The target was a glyoxalase, or possibly one domain of it. Its binding site comprised strands bearing hydrophobic and charged side chains, bordered by loops rich in proline and serine.

Target sequence: MPRPSHFEMPVDDPARAESFYRDVFGWTVQSFDGAPSYYGMVTTGPDSEPGINGGFFKRSADSVTSVTVSVESIEETLEKITAAGGSVVLGKSPIPSMGWFATCKDTEGNTFGLFTEDTAAG

Starting antibody Fv: VH: QVQLVESGGGVVQPGRSLRLSCAASGFTFKKYPMHWVRQAPGKGLEWVAVILAGTGKTYSVDSVKGRFTISRDNSKNTLFLQMNSLRAEDTAVYYCAKTWFMFRQRPVIDVWGQGTTVTVSS VL: QSVLTQPPSVSAAPGQKVTISCSGSSSNIGALGASWYQQLPGTAPKLLIYDNSVRPSGIPDRFSGSKSGTSTTLGITGLQTGDEADYYCGTVDNSLGTAVFGGGTKLTVL

A model of the two together, with the target as the first chain:
């Protein structure tokens, strides 16, 4: 069943955001070394507990927190999205060592992600 | 550090062919879309072609369709531009460039090579 | 005929502030992440700003970017003679993979 499995949250000051969520909720963040400025991979808890992990990215003027839905096939899901009146913003693209990602808009103009786990993408 | 190094430029007569190469290092080459961008003497930047990471689909500017072919060899971390039926207006510095993106951080051409010069003249 | 329109040139004295505009459309600047590139004389372009306002590591904070509607603006404060260069705006269309650039703006520091 396709369900939200990740969140993407914009931050202005990565060190400040990492400290806040560590101190308040015990989240941990691993910086991704290949980013032009910053991308933080966020672990919110152990895999044995319900919850989702996410990412911190540098804020731009129109950045919002968004969810990413796990799907079995990005290609099939993009076809369903388009047929239902949504649109594709970012087509299927690799996320190093993690899988495949796409970015879409729904009929309401909300941006959301799609993700398929595939360590061979990376 | 990420590095892109172009080669294969030179002086050729109209109607001849050249093959440009771009050697990539410091990142996982196969995961990122790659571009050729050119700059004619005294002019601005003109995007020429892209090859996508996931699908391997290619797109090019109309002025080079049917004459130029972008390709990549992921096992050798090398991007290519096969340029056939060269014309005087193809004279330019040709840059290799890569795309960066990570989930919701919007994509950008983040790294450029130093360029290789192609001169098409009689 | 550039899809993204920039003024052909701007100038200002050392220490002053300058802005460079880039006008596009709802399908590029309006929907995508805008970027800015610096090209010093005789060199390759270098990324200054991406995703409208984000600075890569190593870019000083006197460079800034903003977006309003279908336009993006590069701001440079504390101008130095070494900032004399050509500046290009650009966008990347993820679904098609294509990129577009503005026509470029020549900055003269006098």
């Amino acid at each position: 069943m396709p369900r939200p499995s990740h969140f993407e949250m914009p931050v202005d000051d990565p060190a400040r955001a990492e400290s806040f969520y560590r101190d308040v909720f015990g989240w941990t963040v691993q910086s991704f070394d290949g980013a032009p400025s910053y991308y933080g991979m966020v672990t919110t808890g152990p895999d044995s507990e319900p919850g989702i992990n996410g990412g911190f990215f540098k804020r731009s003027a129109d950045s919002v927190t968004s969810v990413t839905v796990s799907v079995e096939s990005i290609e099939e899901t993009l076809e369903k999205i388009t047929a239902a009146g949504g649109s594709v913003v970012l087509g299927k693209s690799p996320i190093p060592s993690m899988g495949w990602f796409a970015t879409c808009k729904d009929t309401e103009g909300n941006t959301f992600g799609l993700f398929t786990e595939d360590t061979a993408a990376g | 550090q990420v590095q892109l190094v172009e080669s294969g430029g030179g002086v050729v007569q109209p109607g001849r062919s050249l093959r440009l190469s771009c050697a990539a290092s410091g990142f996982t080459f196969k995961k990122y879309p790659m571009h050729w961008v050119r700059q004619a003497p005294g002019k601005g930047l003109e995007w020429v072609a892209v090859i996508l990471a996931g699908t391997g689909k290619t797109y090019s500017v109309d002025s080079v369709k049917g004459r130029f072919t972008i390709s990549r060899d992921n096992s050798k971390n090398t991007l290519f531009l096969q340029m056939n039926s060269l014309r005087a207006e193809d004279t330019a510095v040709y840059y290799c460039a890569k795309t960066w993106f990570m989930f919701r951080q919007r994509p950008v051409i983040d790294v450029w090579g130093q360029g290789t010069t192609v001169t098409v003249s009689s | 005929q550039s899809v993204l329109t920039q003024p052909p040139s701007v100038s200002a004295a050392p220490g002053q502030k300058v802005t460079i505009s880039c006008s596009g459309s709802s399908s590029n600047i309006g929907a995508l992440g805008a970027s800015w590139y610096q090209q010093l004389p005789g060199t390759a372009p270098k990324l200054l700003i991406y995703d409208n306002s984000v600075r890569p590591s190593g870019i000083p904070d006197r460079f800034s970017g903003s977006k309003s509607g279908t336009s993006t603006t590069l701001g440079i404060t504390g101008l130095q003679t070494g900032d004399e260069a050509d500046y290009y705006c650009g966008t990347v269309d993820n679904s098609l993979g294509t990129a577009v650039f503005g026509g470029g703006t020549k900055l003269t520091v006098l």

All structures and binding effects described here were computed rather than measured. Numbering is sequential along each chain. Antibody residues are marked VH or VL, and all others belong to the target. Each mutant was made from the best design so far, the incumbent.

Relative to the starting design, VH F103M with VL S95V made a poorer predicted binder. In CDR-H3, VH F103 had nestled among target E8, Y39, I95, M98, F101 and F115, whereas VL S95 had only grazed G91. The mutant could not be placed reliably, leaving the cause uncertain.

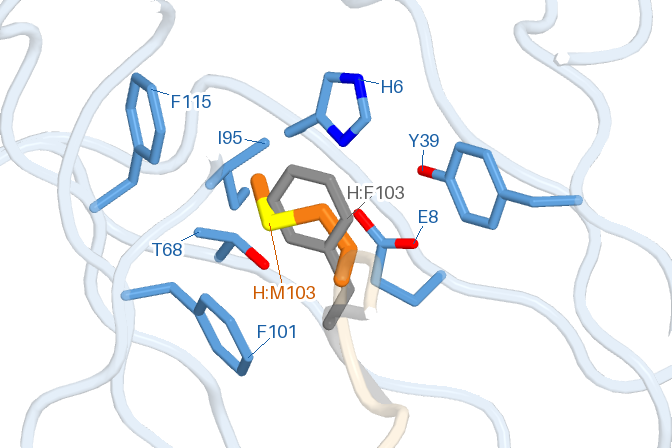
VH F103M near target E8, Y39 and F101, with the old side chain gray, the new one orange and target residues blue. These views use one predicted model apiece and draw its polar contacts as dashes; the description keeps to bonds found in a majority of the models.

For predicted binding, VH K30L, K31L and R104V with VL P56F were neutral. VH L31 lost a hydrogen bond to S97, and VH V104 exchanged bonds to V64 and S66 for contact with target F101, which perhaps compensated. VL F56 still met P36, and VH L30 made no lasting contact.

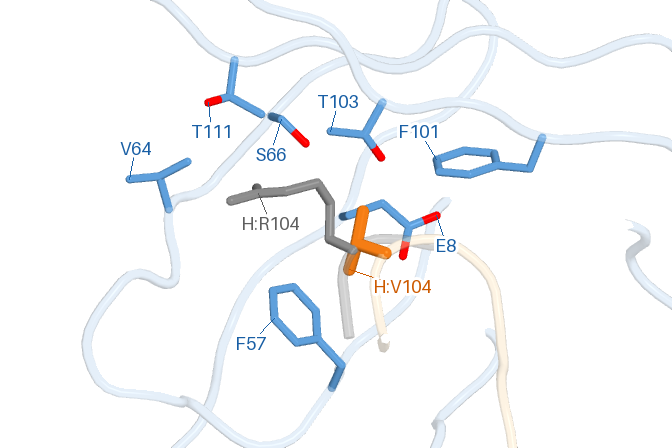
VH R104V near target E8, F57, V64 and S66.

The mutant carrying VH K30I, W100L and F101S with VL S53T was predicted to bind neither more nor less strongly. VH L100 gave up the tryptophan's packing against target F32 and G34–P36. New hydrogen bonds, from VH S101 to the P94 backbone and VL T53 to the A61 backbone, may have offset this.

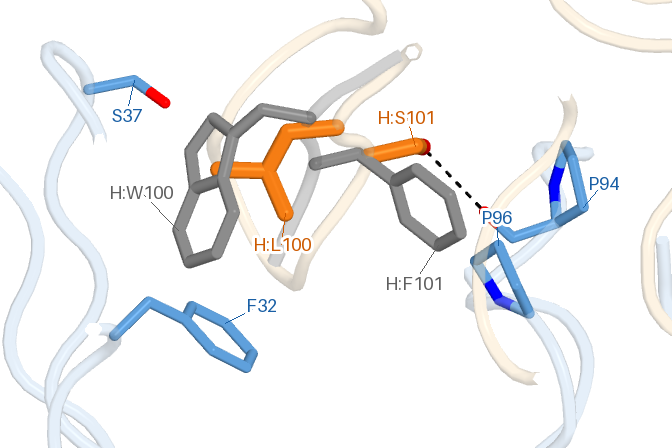
VH W100L and F101S near target F32, S37 and P94, with the old binder laid onto the new pose.

VH F103R with VL N94F made computed binding no different. VH R103 lay against target H6, E8, I95 and F101, while VL F94 met S93 and P94 instead of L90. Arginine's long, positively charged side chain plausibly suited a hydrophobic pocket that included a glutamate.

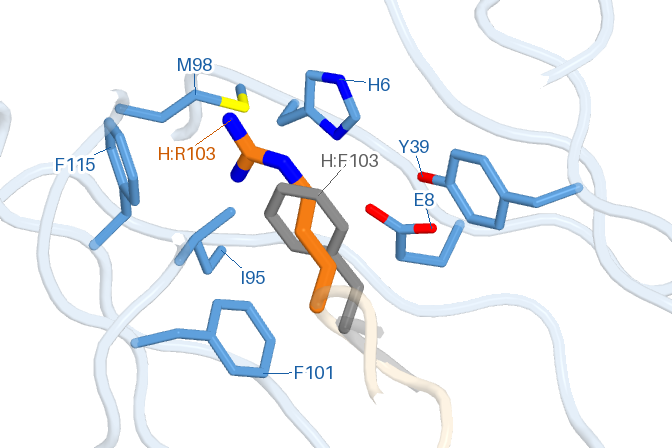
VH F103R among target H6, E8, I95 and F101.

Relative to the incumbent, VL D51I made a much poorer predicted binder. This CDR-L2 aspartate had rested against target S60. A branched hydrophobe may have suited that polar neighbourhood badly, but the mutant yielded no dependable pose to support the idea.

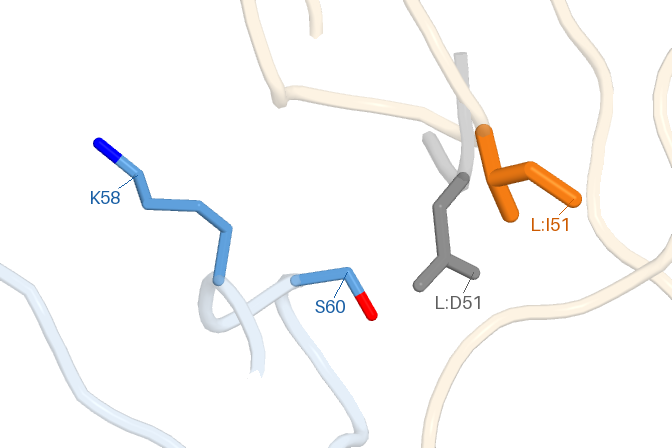
VL D51I near target K58 and S60, with the mutant laid onto the earlier design's pose.

For predicted binding, VL S53D was beneficial, and this mutant became the incumbent. Where serine had only brushed the R59–A61 loop, aspartate packed against S60 and A61 and hydrogen-bonded to the A61 backbone, probably helped by its greater reach. Elsewhere, VH Q105 gained a bond to Y38 and VL R55 lost one to S37.

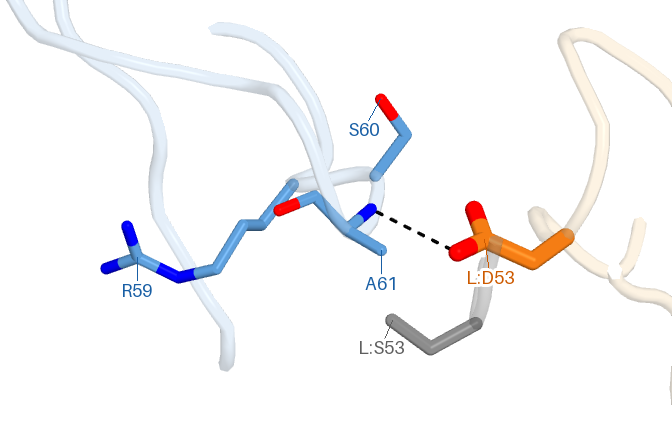
VL S53D beside target R59, S60 and A61.

The VH F101R and R104Q mutant was predicted to be by far the stronger binder and replaced the incumbent. VH R101 hydrogen-bonded to S93 and lay along I95 and P96, adding a polar contact that phenylalanine could not offer. VH Q104 kept the bonds to V64 and S66 but withdrew from target E8 and F101. VL N94 also gained bonds to G91 and S93. Neither mutation was tested alone.

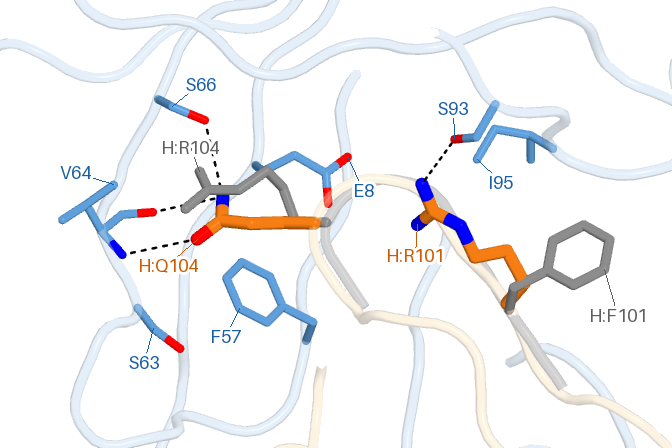
VH R104Q and F101R near target F57, V64, S66, S93 and I95.

Relative to that incumbent, VH L52W, Q104S, P107Y and D110L made a better predicted binder, and all four were carried forward. In CDR-H2, the larger VH W52 reached P94 as well as G122. VH S104 traded the bonds to V64 and S66 for side-chain and backbone bonds to E8, whose carboxylate was a natural acceptor. VH L110 stayed against P36, and VH Y107 made no steady contact. Their separate contributions remained unresolved.

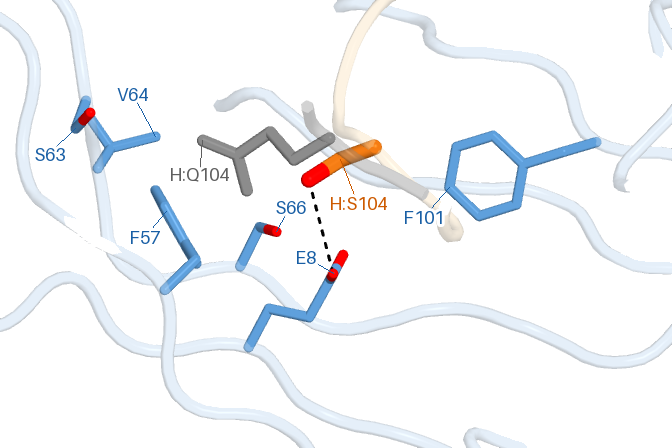
VH Q104S near target E8, V64, S66 and F101.

For modelled binding, VH Y32W, R101V and R106K with VL R55I were neutral. Hydrogen bonds to target S93, P94 and S37 disappeared, while VH W32 settled against F32 and P96, VH V101 against P96, and VH K106 against L90. The added packing may have balanced the polar losses.

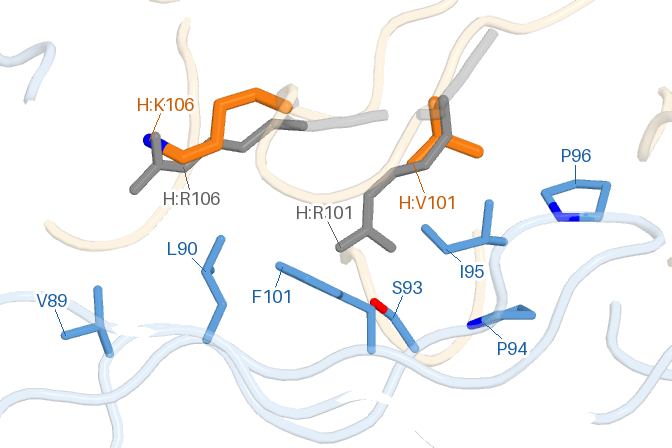
VH R101V and R106K near target L90, S93, P94 and P96.

The mutant combining VH W52Q, R101F, S104R and Y107G was predicted to be much the weaker binder. VH Q52 scarcely reached P94 or G122, VH F101 lacked the bonds to S93 and P94, and VH R104 bonded to S66 instead of E8. Loosening several contacts together probably mattered, and VH G107 may have made CDR-H3 more flexible.

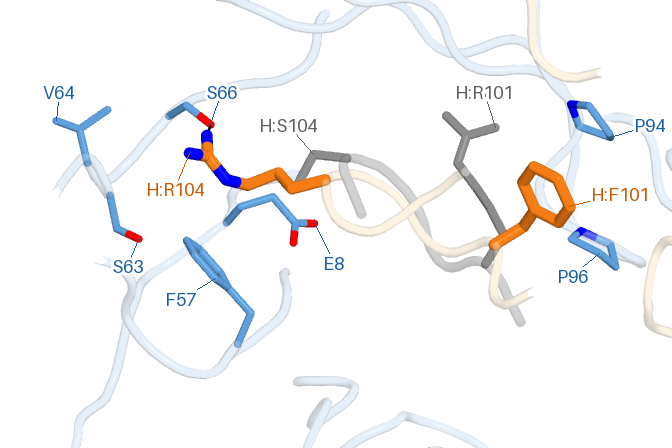
VH R101F and S104R near target E8, F57, S66 and P94.

VH F103G made predicted binding far weaker. The ring had contacted target H6, E8, M98, F101 and F115, whereas glycine barely reached the pocket, and neighbouring CDR-H3 residues lost contacts with Y39 and M98. This single mutation suggested that the pocket needed filling.

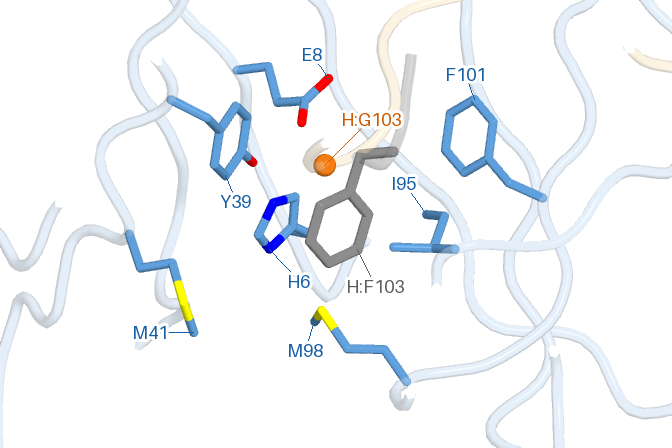
VH F103G among target H6, E8, M98 and F101.

Relative to the incumbent, VL A31Y, V54Q, S57W and N94H made an equivalent predicted binder. VL W57 spread over target P36–Y38 while retaining its hydrogen bonds, VL Y31 and H94 engaged L90, and VL Q54 bonded to the K58 backbone. Packing lost by VH W100, R101 and S104 may have cancelled these gains.

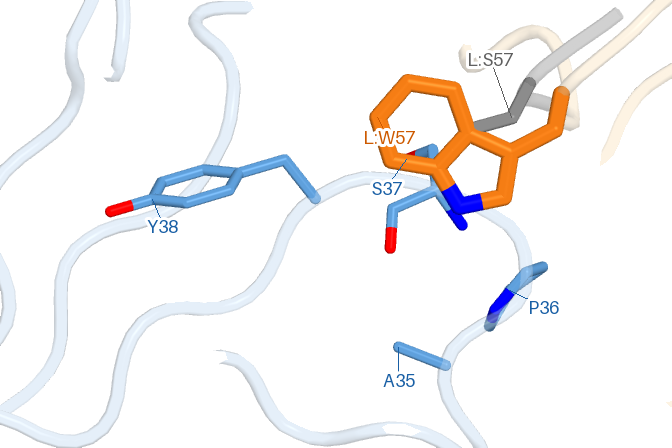
VL S57W beside target P36, S37 and Y38.

For computed binding, VH G54S was neutral. Serine preserved the backbone bond to G122 and added bonds to A120 and G122. Bonds to the target's potentially mobile chain end may have been worth little.

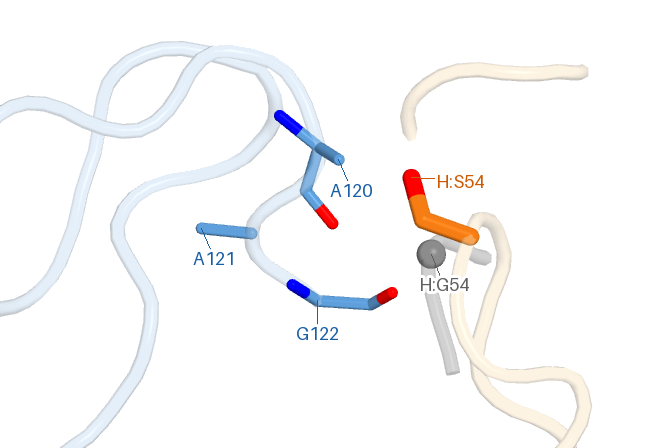
VH G54S beside target A120, A121 and G122.

The VL L32T mutant was predicted to be neither stronger nor weaker. This CDR-L1 leucine had only skimmed target L90, and threonine made no persistent contact, so little appeared to be at stake.

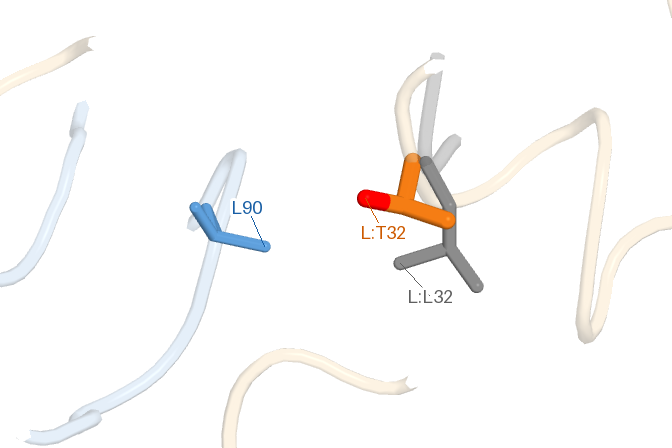
VL L32T near target L90.

VH W100I with VH R106M made predicted binding far weaker. Tryptophan had covered target F32, A35, P36 and Y39, but isoleucine retained only F32, and VL Y50 lost its hold on P36 and S37. VH M106 gained packing against L90. Lost aromatic coverage was a plausible cause, although leucine had been tolerated at VH 100 in an earlier background with different accompanying mutations.

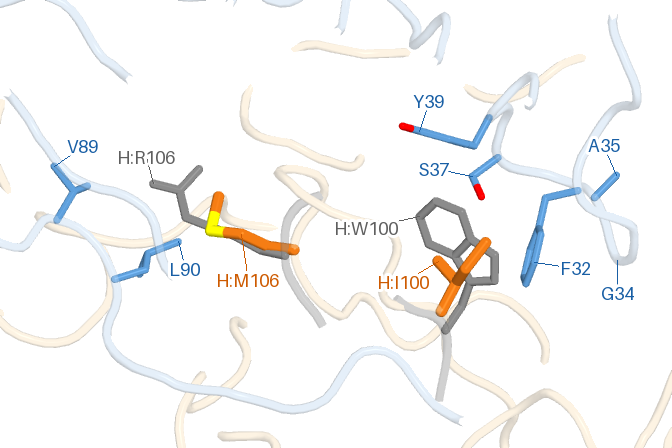
VH W100I and R106M near target F32, A35, Y39 and L90.

Relative to the incumbent, VH R101K, M102F and Y107E with VL S95F made an equivalent predicted binder. VH K101 lost the bonds to S93 and P94, while VH F102 added M41 to its hydrophobic neighbours. VL F95 replaced a bond to K92 with packing against target K92 and W100, and VH E107 remained unengaged. Packing again seemed to compensate for hydrogen bonds.

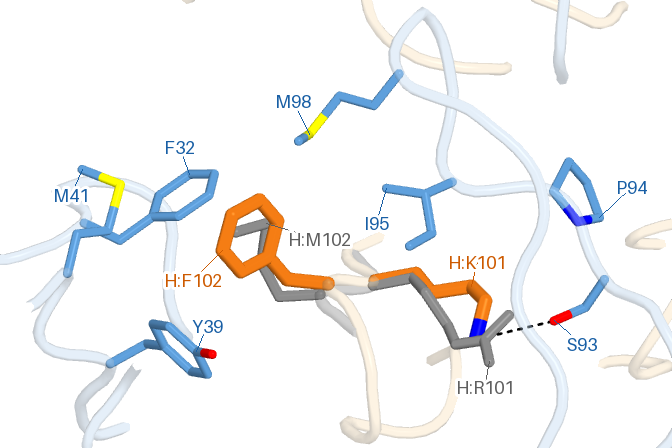
VH M102F and R101K near target F32, Y39, M41, S93 and P94.

The best design overall carried VH L52W, F101R, R104S, P107Y and D110L with VL S53D. It was predicted to bind far better than the starting antibody, through a confidently modelled interface.

Final sequence: VH: QVQLVESGGGVVQPGRSLRLSCAASGFTFKKYPMHWVRQAPGKGLEWVAVIWAGTGKTYSVDSVKGRFTISRDNSKNTLFLQMNSLRAEDTAVYYCAKTWRMFSQRYVILVWGQGTTVTVSS VL: QSVLTQPPSVSAAPGQKVTISCSGSSSNIGALGASWYQQLPGTAPKLLIYDNDVRPSGIPDRFSGSKSGTSTTLGITGLQTGDEADYYCGTVDNSLGTAVFGGGTKLTVL

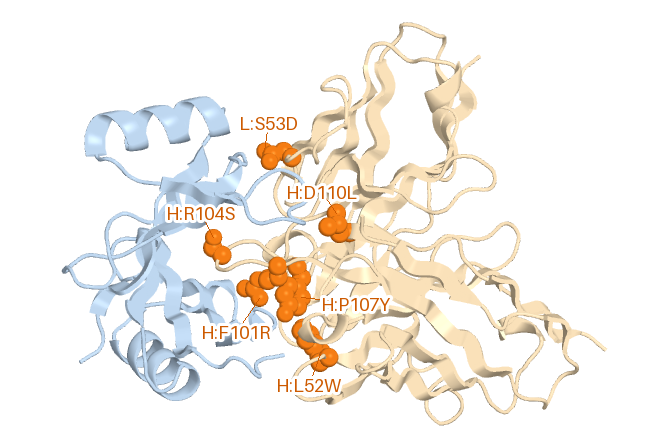
The final complex, with the target pale blue, the antibody pale orange and side chains that differ from the start as orange spheres.

The predictions favored an interface carried by CDR-H3. VH 103 needed a large side chain in the pocket around target E8, M98 and F101; phenylalanine served, and arginine was tolerated in one combination. Tryptophan at VH 100 and a hydrophobe at VH 102 covered F32 and Y39. The best combination placed arginine at VH 101 beside S93, serine at VH 104 beside E8 and tryptophan at VH 52 against P94, although none was tested alone and VH 101 accepted alternatives. In CDR-L2, aspartate at VL 53 was favored against the S60–A61 loop.

The predictions argued against emptying the VH 103 pocket or placing isoleucine at VL 51. Less directly, they disfavored shrinking VH 100 without compensating contacts, or disrupting VH 52, 101 and 104 together. Extra contacts at the periphery generally brought no predicted gain.